The target is a phosphotransferase from the bacterium Niallia, an enzyme of the kind that transfers phosphate groups; the sequence shown may be only one domain of it.

Target sequence: MGDFLTKLHSIHLLELEGTNLTTIHTLTYWKDLYGNIKKELFPFLSNQQQEQISHIFDDFLDDYPDSLNKKVVIHGDLTISNIIYQERKERITGVIDFTDAQIGDPAFDFAGIYWSFGPKFTRDVLAHYQSTEPSESLFDRVSKFYGLQPVFHNLLYAISNKQNIDWNSALARFSFLYHYTFEKEKKQ

Its binding site is mostly helical and has a broad hydrophobic surface, including Phe4, Ile84, Ile113, Phe117, Phe121 and Phe176. Charged residues lie around it: Lys7, Asp124 and Arg173. The binder is a 68-residue minibinder with three helices and a C-terminal loop. Helix 1, helix 3 and the loop face the target.

Starting binder: SIYAEVSAAIRGHPDIEETREIIRMLEEYLERHPDDAIAQAMLFFARLLLKHLEEAERNGEPSPWEVN

Backbone model:
């Protein structure tokens, strides 16, 4: 998995000249998502849950200009299934569905792994990912922001489909992963 | 296809024996298709997952997706 993402992320941007690949995850994109979460989710959340979500977005948005220098071609899908091949799609490399492909932060492609399998497993996957930046820098962006994003996709989808939601149960994994990262950070 | 079967099995959060079966399937496939980079990546992922599942069982810890 890490070796495969290394190959995907090594595609030279000049080799993509004449394609329509762009940055989808712009500053505006993340600000709009944050706004939508506040509008649609916050009314159902405790003050602590709102504060945790605001914390990860505020930290990410404050650092956003620095992340722009790390852009590569990424898969762009938050789910594990699109990292491990979708059978009916043609692929630029012959292995990945590029429906959501974009120029973006390489750390984003580890979000689904982090959310589904947790920090220890994700760190071992990153140990096999070859990058010019330290794997700790990638892990920090995943653990502090990208790896926590799948909960918002799930909840916004559930609201759109008028599903009954047990809000505390739905956010239990988010809260656990949040505390794993930010309580561990404070132990210094 | 083997890719769809393995992907669905991994998304189902397999236990130790299910993960061993995924590994056996991929090893058998790769004997016939040694240059398949997708299957190689899937086999690496499955072996790493098995390592973590076995470690969690030895330590009496929950599976990675069951962590509170």

All structures and outcomes here are computed by a prediction model, not measured, and real binding may differ.

## Variant 1: positions 3 and 48

What happens when p.Tyr3Glu on helix 1 and p.Leu48Asp on helix 3 are made together in the starting design?

Result: the pair is predicted to weaken binding, so the starting design remains the running best. Binder Leu48 originally packs against target Phe121, Asp124 and Val125, while Tyr3 has no steady contact. With both changes, the model no longer places the binder reliably. A likely reason is charge: Asp48 would sit near the target's own acidic Asp124. The two changes are not separated.

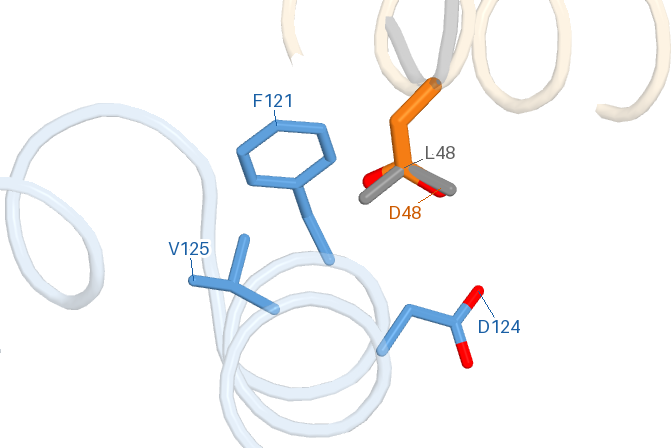
Close-up of p.Leu48Asp laid onto the earlier design's pose, with the old side chain gray, the new one orange, and target Phe121, Asp124 and Val125 blue. Here and below, any dashes link polar atoms that lie close in one sampled model; the description keeps to bonds found in a majority of the models.

## Variant 2: positions 3, 10, 44 and 66

Can the starting design take p.Tyr3Leu and p.Ile10Leu on helix 1, p.Phe44Val on helix 3 and p.Glu66Asp in the loop?

Result: binding is predicted to weaken greatly, and the running best stays as it is. Before the changes, binder Ile10 packs on target Phe117, Phe44 packs on His128, and Glu66 only grazes Arg173. Afterwards there is no dependable interface to read. Val44 is smaller than Phe44 and may fill less space beside His128, but four changes came together and none can be singled out.

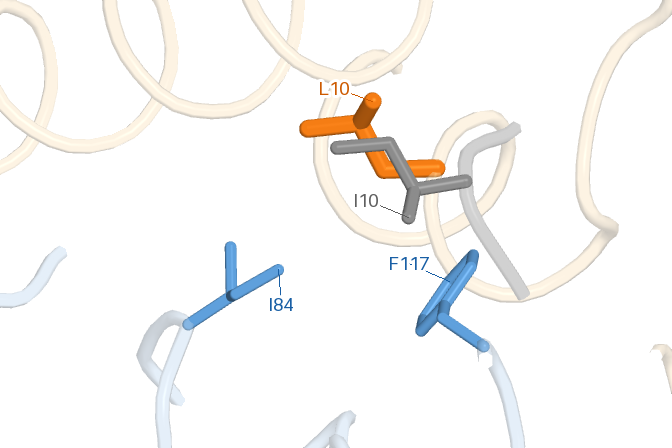
Close-up of p.Ile10Leu laid onto the earlier design's pose, with target Ile84 and Phe117.

## Variant 3: positions 49 and 65

How does the starting design respond to p.Leu49Ser on helix 3 and p.Trp65Glu in the loop?

Result: this variant, too, is predicted to weaken binding by a large margin; the running best is kept. Both original side chains pack on target Phe117, and the backbone of Trp65 also hydrogen-bonds to Arg173. The model finds no trustworthy pose for the variant. Replacing two large hydrophobic groups with polar ones probably leaves Phe117 poorly covered, though the share owed to each change is unknown.

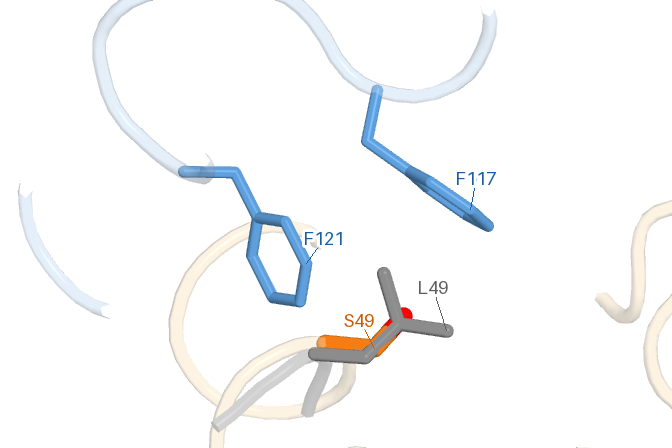
Close-up of p.Leu49Ser laid onto the earlier design's pose, with target Phe117 and Phe121.

## Variant 4: positions 44 and 67

Would p.Phe44Met on helix 3 and p.Val67Asp near the C-terminus suit the starting design?

Result: the combination is predicted to weaken binding greatly, so it is not carried forward. In the running best, binder Phe44 packs on target His128 and Val67 on Phe176. Neither contact can be confirmed in the variant, whose placement is unreliable. Putting a charge where Val67 met Phe176 may be costly, but p.Phe44Met could equally be responsible.

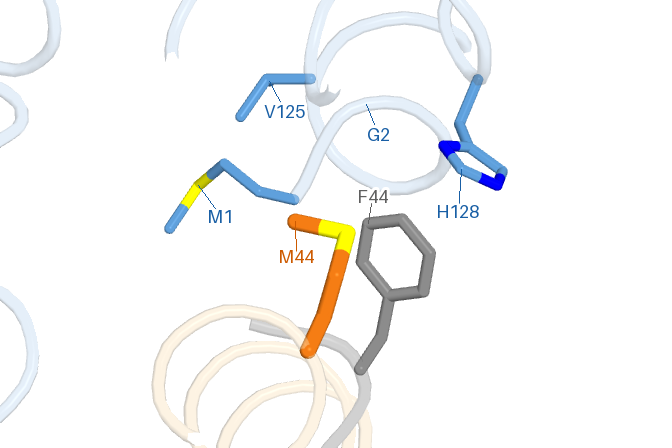
Close-up of p.Phe44Met, with target Met1, Gly2, Val125 and His128.

## Variant 5: positions 11, 44, 45 and 67

What do p.Arg11Tyr, p.Phe44Val, p.Phe45Ile and p.Val67Glu do together in the starting design?

Result: predicted binding is about unchanged, and the running best is retained. The pose shifts and contacts are exchanged. Tyr11 packs on target Ser116 and Phe117, Val44 on Met1 and Phe4, and Ile45 on Phe4 and Phe121. Glu67 forms a salt bridge with Arg173, and the side chain of His13 hydrogen-bonds to the backbone of Ser116. In return, Phe45's contacts with Met1, Ile80, Ile113 and Phe117 disappear, as does Pro64's backbone bond to Arg173. These gains and losses may roughly cancel.

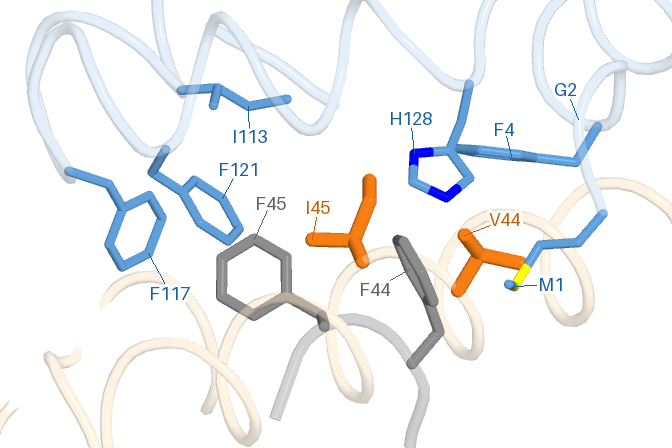
Close-up of p.Phe45Ile and p.Phe44Val, with target Met1, Gly2, Phe4, Ile113, Phe117, Phe121 and His128.

## Variant 6: position 63

Does a single loop change, p.Ser63Arg, matter to the starting design?

Result: it is predicted to strengthen binding and becomes the new running best. Yet neither Ser63 nor Arg63 steadily touches the target. Elsewhere, binder Ile38 gains a contact with target Ile96 and Met42 loses one with Ile84. These small differences do not explain the gain.

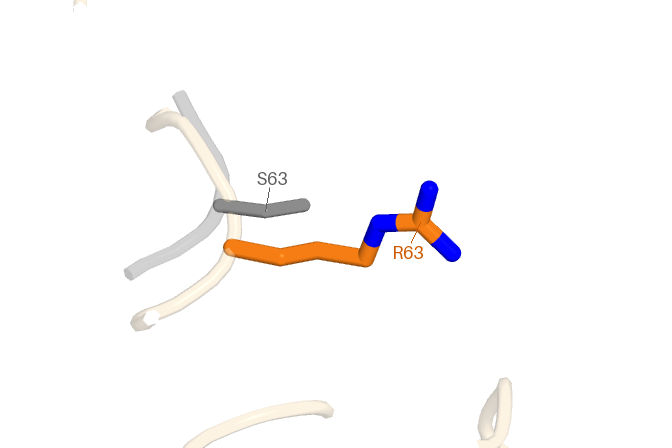
Close-up of p.Ser63Arg, with no target residue close enough to be drawn.

## Variant 7: positions 7 and 67

With Arg63 in place, what follows from p.Ser7Thr on helix 1 and p.Val67Met in the loop?

Result: binding is predicted to strengthen, and both changes are carried forward. Thr7 keeps Ser7's packing on target Ile84. Met67 still packs on Phe176, and its backbone now hydrogen-bonds to Arg173, while Trp65's backbone bond to that residue is lost. Binder Phe45 also reaches Ile84, and Asn68 reaches Ala172. The longer, nonpolar Met67 plausibly suits Phe176, but the pair is not resolved.

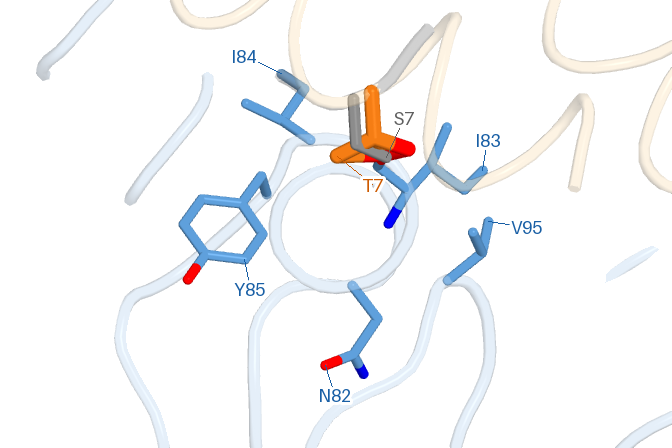
Close-up of p.Ser7Thr, with target Asn82, Ile83, Ile84, Tyr85 and Val95.

## Variant 8: position 37

What does p.Ala37Glu, on helix 3, do to the running best?

Result: predicted binding barely moves, so Ala37 stays for now. Both Ala37 and Glu37 only graze target Lys7, and Phe45 loses its contact with Ile84. Glu and Lys carry opposite charges, but in this pose they do not form a salt bridge, which may be why the change brings little.

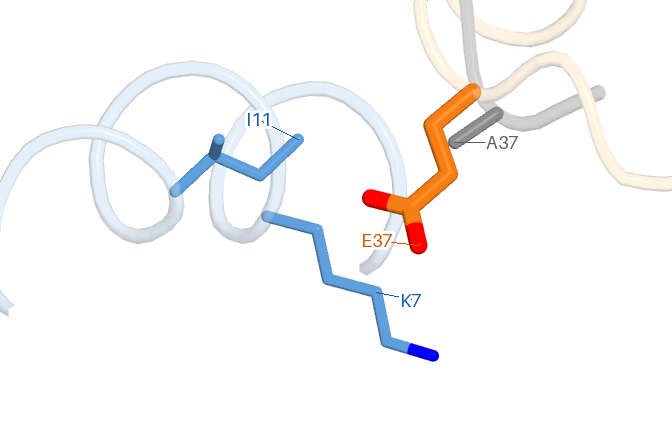
Close-up of p.Ala37Glu, with target Lys7 and Ile11.

## Variant 9: positions 7, 8, 11 and 44

Can the running best accept p.Thr7Ile, p.Ala8Ser and p.Arg11Lys on helix 1 with p.Phe44Met on helix 3?

Result: the set is predicted to weaken binding greatly and is dropped. Ile7 packs on target Ser81 and Ile84, and Met44 still packs on His128. Lys11 merely brushes Ser81, and position 8 faces no target residue. The pose shifts, and binder Ile10 and Phe45 both lose Ile84. Those losses fit the direction of the result, but hardly account for its size.

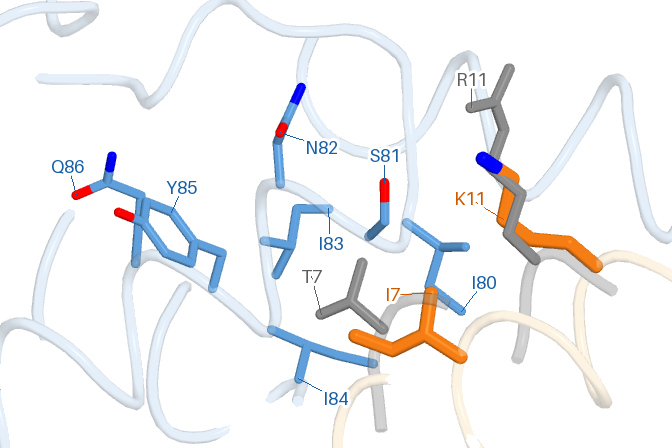
Close-up of p.Thr7Ile and p.Arg11Lys, with target Ile80, Ser81, Asn82, Ile83, Ile84, Tyr85 and Gln86.

## Variant 10: positions 8, 37, 40 and 45

What if p.Ala8Ile, p.Ala37Ile, p.Gln40Met and p.Phe45Met all enter the running best?

Result: a large weakening of binding is predicted, leaving the running best in place. Residues 8, 37 and 40 make no steady contact in the variant. Met45 keeps target Ile113 and Phe121 but loses Ile84 and Phe117, and Thr7 and Ile10 also come away from Ile84. New hydrogen bonds from His13 and Trp65 do not rescue it. Loss of hydrophobic contact is a reasonable explanation, without proving which change causes it.

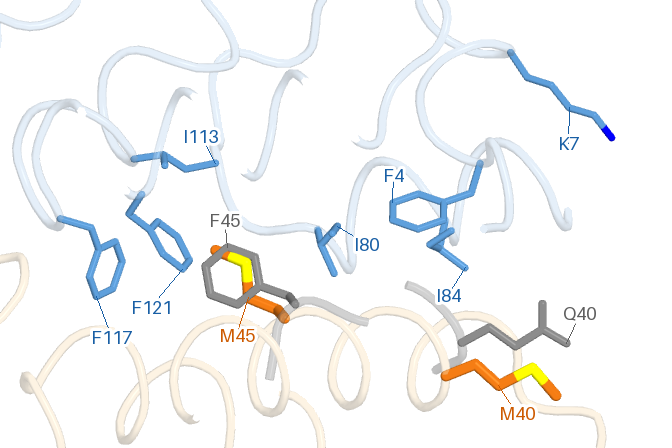
Close-up of p.Phe45Met and p.Gln40Met, with target Phe4, Lys7, Ile80, Ile84, Ile113, Phe117 and Phe121.

## Variant 11: positions 40 and 45

How does the running best fare with p.Gln40Asp and p.Phe45Tyr, both on helix 3?

Result: this pair is predicted to weaken binding greatly and is set aside. Position 40 has no steady target contact before or after. Tyr45 packs on target Ile113 and Val125, giving up Ile84, Phe117 and Phe121, while Thr7 and Ile10 lose Ile84. Tyr's added polar hydroxyl may fit this hydrophobic area poorly, although Asp40 is also present.

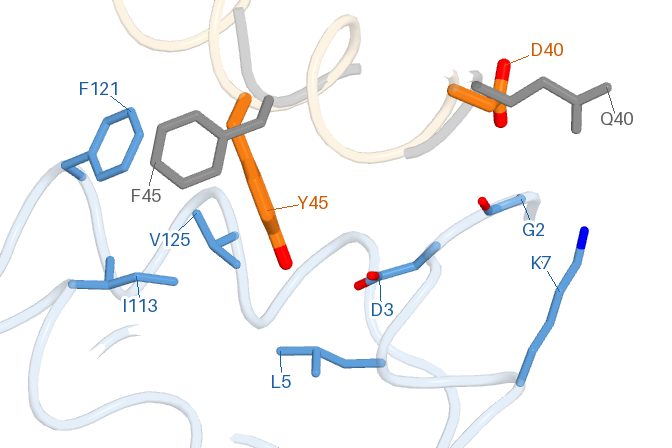
Close-up of p.Phe45Tyr and p.Gln40Asp, with target Gly2, Asp3, Leu5, Lys7, Ile113, Phe121 and Val125.

## Variant 12: positions 7, 44, 51 and 67

What is the combined effect of p.Thr7Ser, p.Phe44Thr, p.Lys51Arg and p.Met67Phe?

Result: the variant is predicted to weaken binding, and the running best holds. Arg51 preserves the salt bridge to target Asp124, and Phe67 packs on Arg173, Phe176 and Leu177. However, Ser7 only grazes Ile84 and Tyr85, and Thr44 only grazes Asp3 and His128. The small, polar Thr44 probably covers His128 less well than Phe44, but the changes remain entangled.

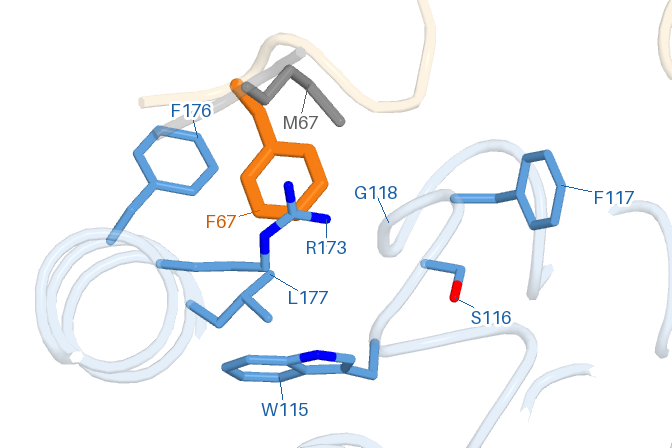
Close-up of p.Met67Phe, with target Trp115, Ser116, Phe117, Gly118, Arg173, Phe176 and Leu177.

## Variant 13: positions 12, 28, 37 and 44

What happens when p.Gly12Ala, p.Glu28Arg, p.Ala37Glu and p.Phe44Leu join the running best?

Result: together they are predicted to strengthen binding, and all four are carried forward. The pose shifts. Glu37 now packs on target Lys7 and forms a salt bridge with it, a natural pairing of opposite charges. Leu44 packs on Met1 as well as His128, and Leu48 also gains His128. Residues 12 and 28 do not touch the target, so their contribution is unclear.

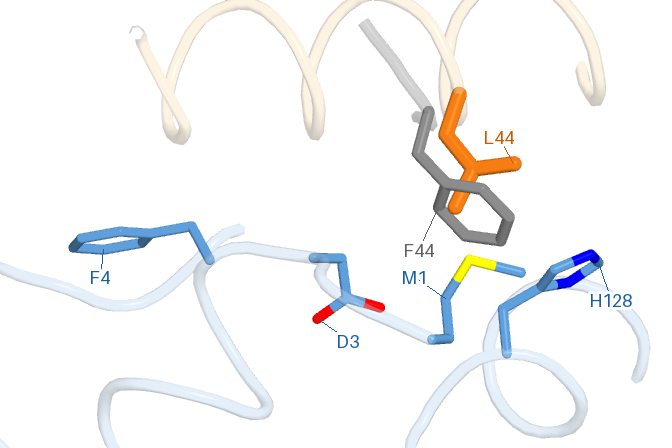
Close-up of p.Phe44Leu, with target Met1, Asp3, Phe4 and His128.

## Variant 14: position 11

Is Arg11 on helix 1 interchangeable with another basic residue, as in p.Arg11Lys?

Result: predicted binding stays about the same, and the running best keeps Arg11. Arg11's side chain hydrogen-bonds to the backbone of target Ile84 and packs on Ile84, Tyr85 and Gln86; Lys11 has no steady contact. The pose shifts, also losing the Glu37–Lys7 salt bridge and binder Ala41's packing on Phe4. The contacts do not explain why so much loss costs so little.

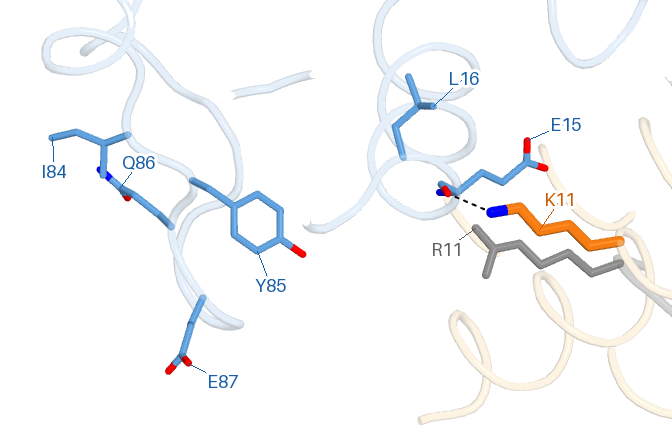
Close-up of p.Arg11Lys, with target Glu15, Leu16, Ile84, Tyr85, Gln86 and Glu87.

## Variant 15: positions 10 and 11

What changes if p.Ile10Tyr accompanies p.Arg11Lys?

Result: the double change is predicted to weaken binding, so neither is kept. Ile10 lightly touches target Ile84 and Phe117; Tyr10 touches only Phe117, and Lys11 barely meets Ser81. Since p.Arg11Lys alone makes little difference, the comparison points towards Tyr10, whose bulk may be awkward here.

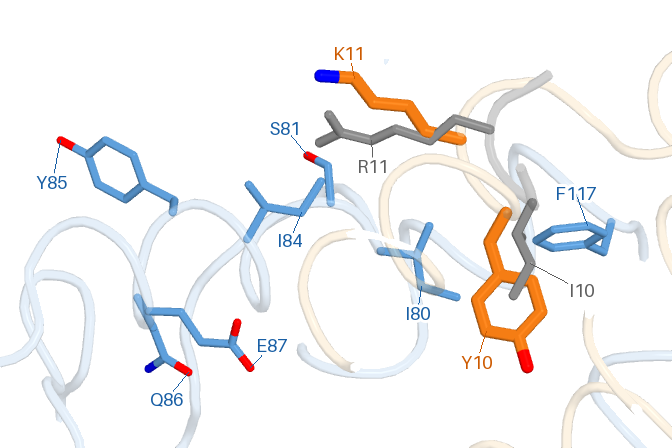
Close-up of p.Arg11Lys and p.Ile10Tyr, with target Ile80, Ser81, Ile84, Tyr85, Gln86, Glu87 and Phe117.

## Variant 16: positions 1, 7, 37 and 66

How does the running best respond to p.Ser1Asp, p.Thr7Asp, p.Glu37Lys and p.Glu66Lys?

Result: binding is predicted to weaken greatly, and the variant is rejected. Glu37 had paired with target Lys7, while residues 1, 7 and 66 touched Ile92, Ile83 and Arg173 only lightly. No reliable pose survives. Lys37 and Lys66 would place positive charge near the positive Lys7 and Arg173, a probable source of repulsion, though the four effects are not separated.

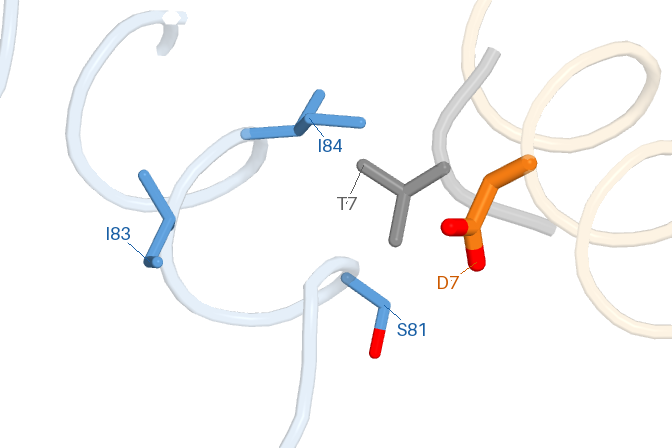
Close-up of p.Thr7Asp, with target Ser81, Ile83 and Ile84.

## Variant 17: position 45

What does p.Phe45Tyr do when it is the only change?

Result: on its own it is predicted to weaken binding greatly, and Phe45 remains. Phe45 packs on target Ile113, Phe117 and Phe121; in the shifted pose, Tyr45 keeps only Phe121. The added hydroxyl is probably unwelcome among these hydrophobic residues.

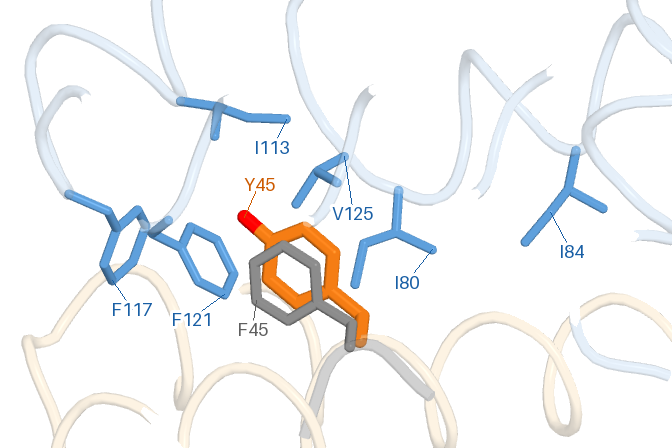
Close-up of p.Phe45Tyr, with target Ile80, Ile84, Ile113, Phe117, Phe121 and Val125.

## What this target wants from a binder

The overall best is the design from variant 13, predicted to bind far more strongly than the start. It carries p.Ser7Thr, p.Gly12Ala, p.Glu28Arg, p.Ala37Glu, p.Phe44Leu, p.Ser63Arg and p.Val67Met.

Final binder: SIYAEVTAAIRAHPDIEETREIIRMLERYLERHPDDEIAQAMLLFARLLLKHLEEAERNGEPRPWEMN

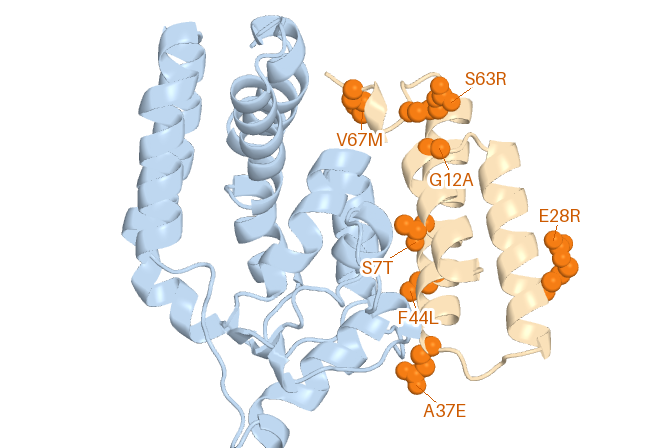
The whole final complex, with the target pale blue, the binder pale orange, and side chains that differ from the start shown as orange spheres.

The predictions favor a hydrophobic core on helix 3. Phe45 is the clearest requirement: Tyr fails there even alone. Leu48 and Leu49 cover target Phe117, Phe121 and Val125, and the variants putting Asp or Ser there fare worse, though always with a second change. At position 44, Leu appears in the best design beside Met1 and His128, but its own effect is not isolated.

Around that core, charge should complement the target. Lys51 pairs with Asp124, and His52 hydrogen-bonds to it. Glu37 can pair with Lys7, but its benefit seems to depend on the pose, since alone it changes little.

In the loop, Pro64, Trp65 and Met67 cover Phe117 and Phe176, with backbone bonds from Pro64 and Met67 to Arg173. A nonpolar residue at 67 looks suitable, though Glu is tolerated in one combination. On helix 1, Arg11 makes good contacts but Lys can replace it at little predicted cost, while Tyr at position 10 is best avoided. Arg63 helps without touching the target, a reminder that visible contacts do not explain every prediction.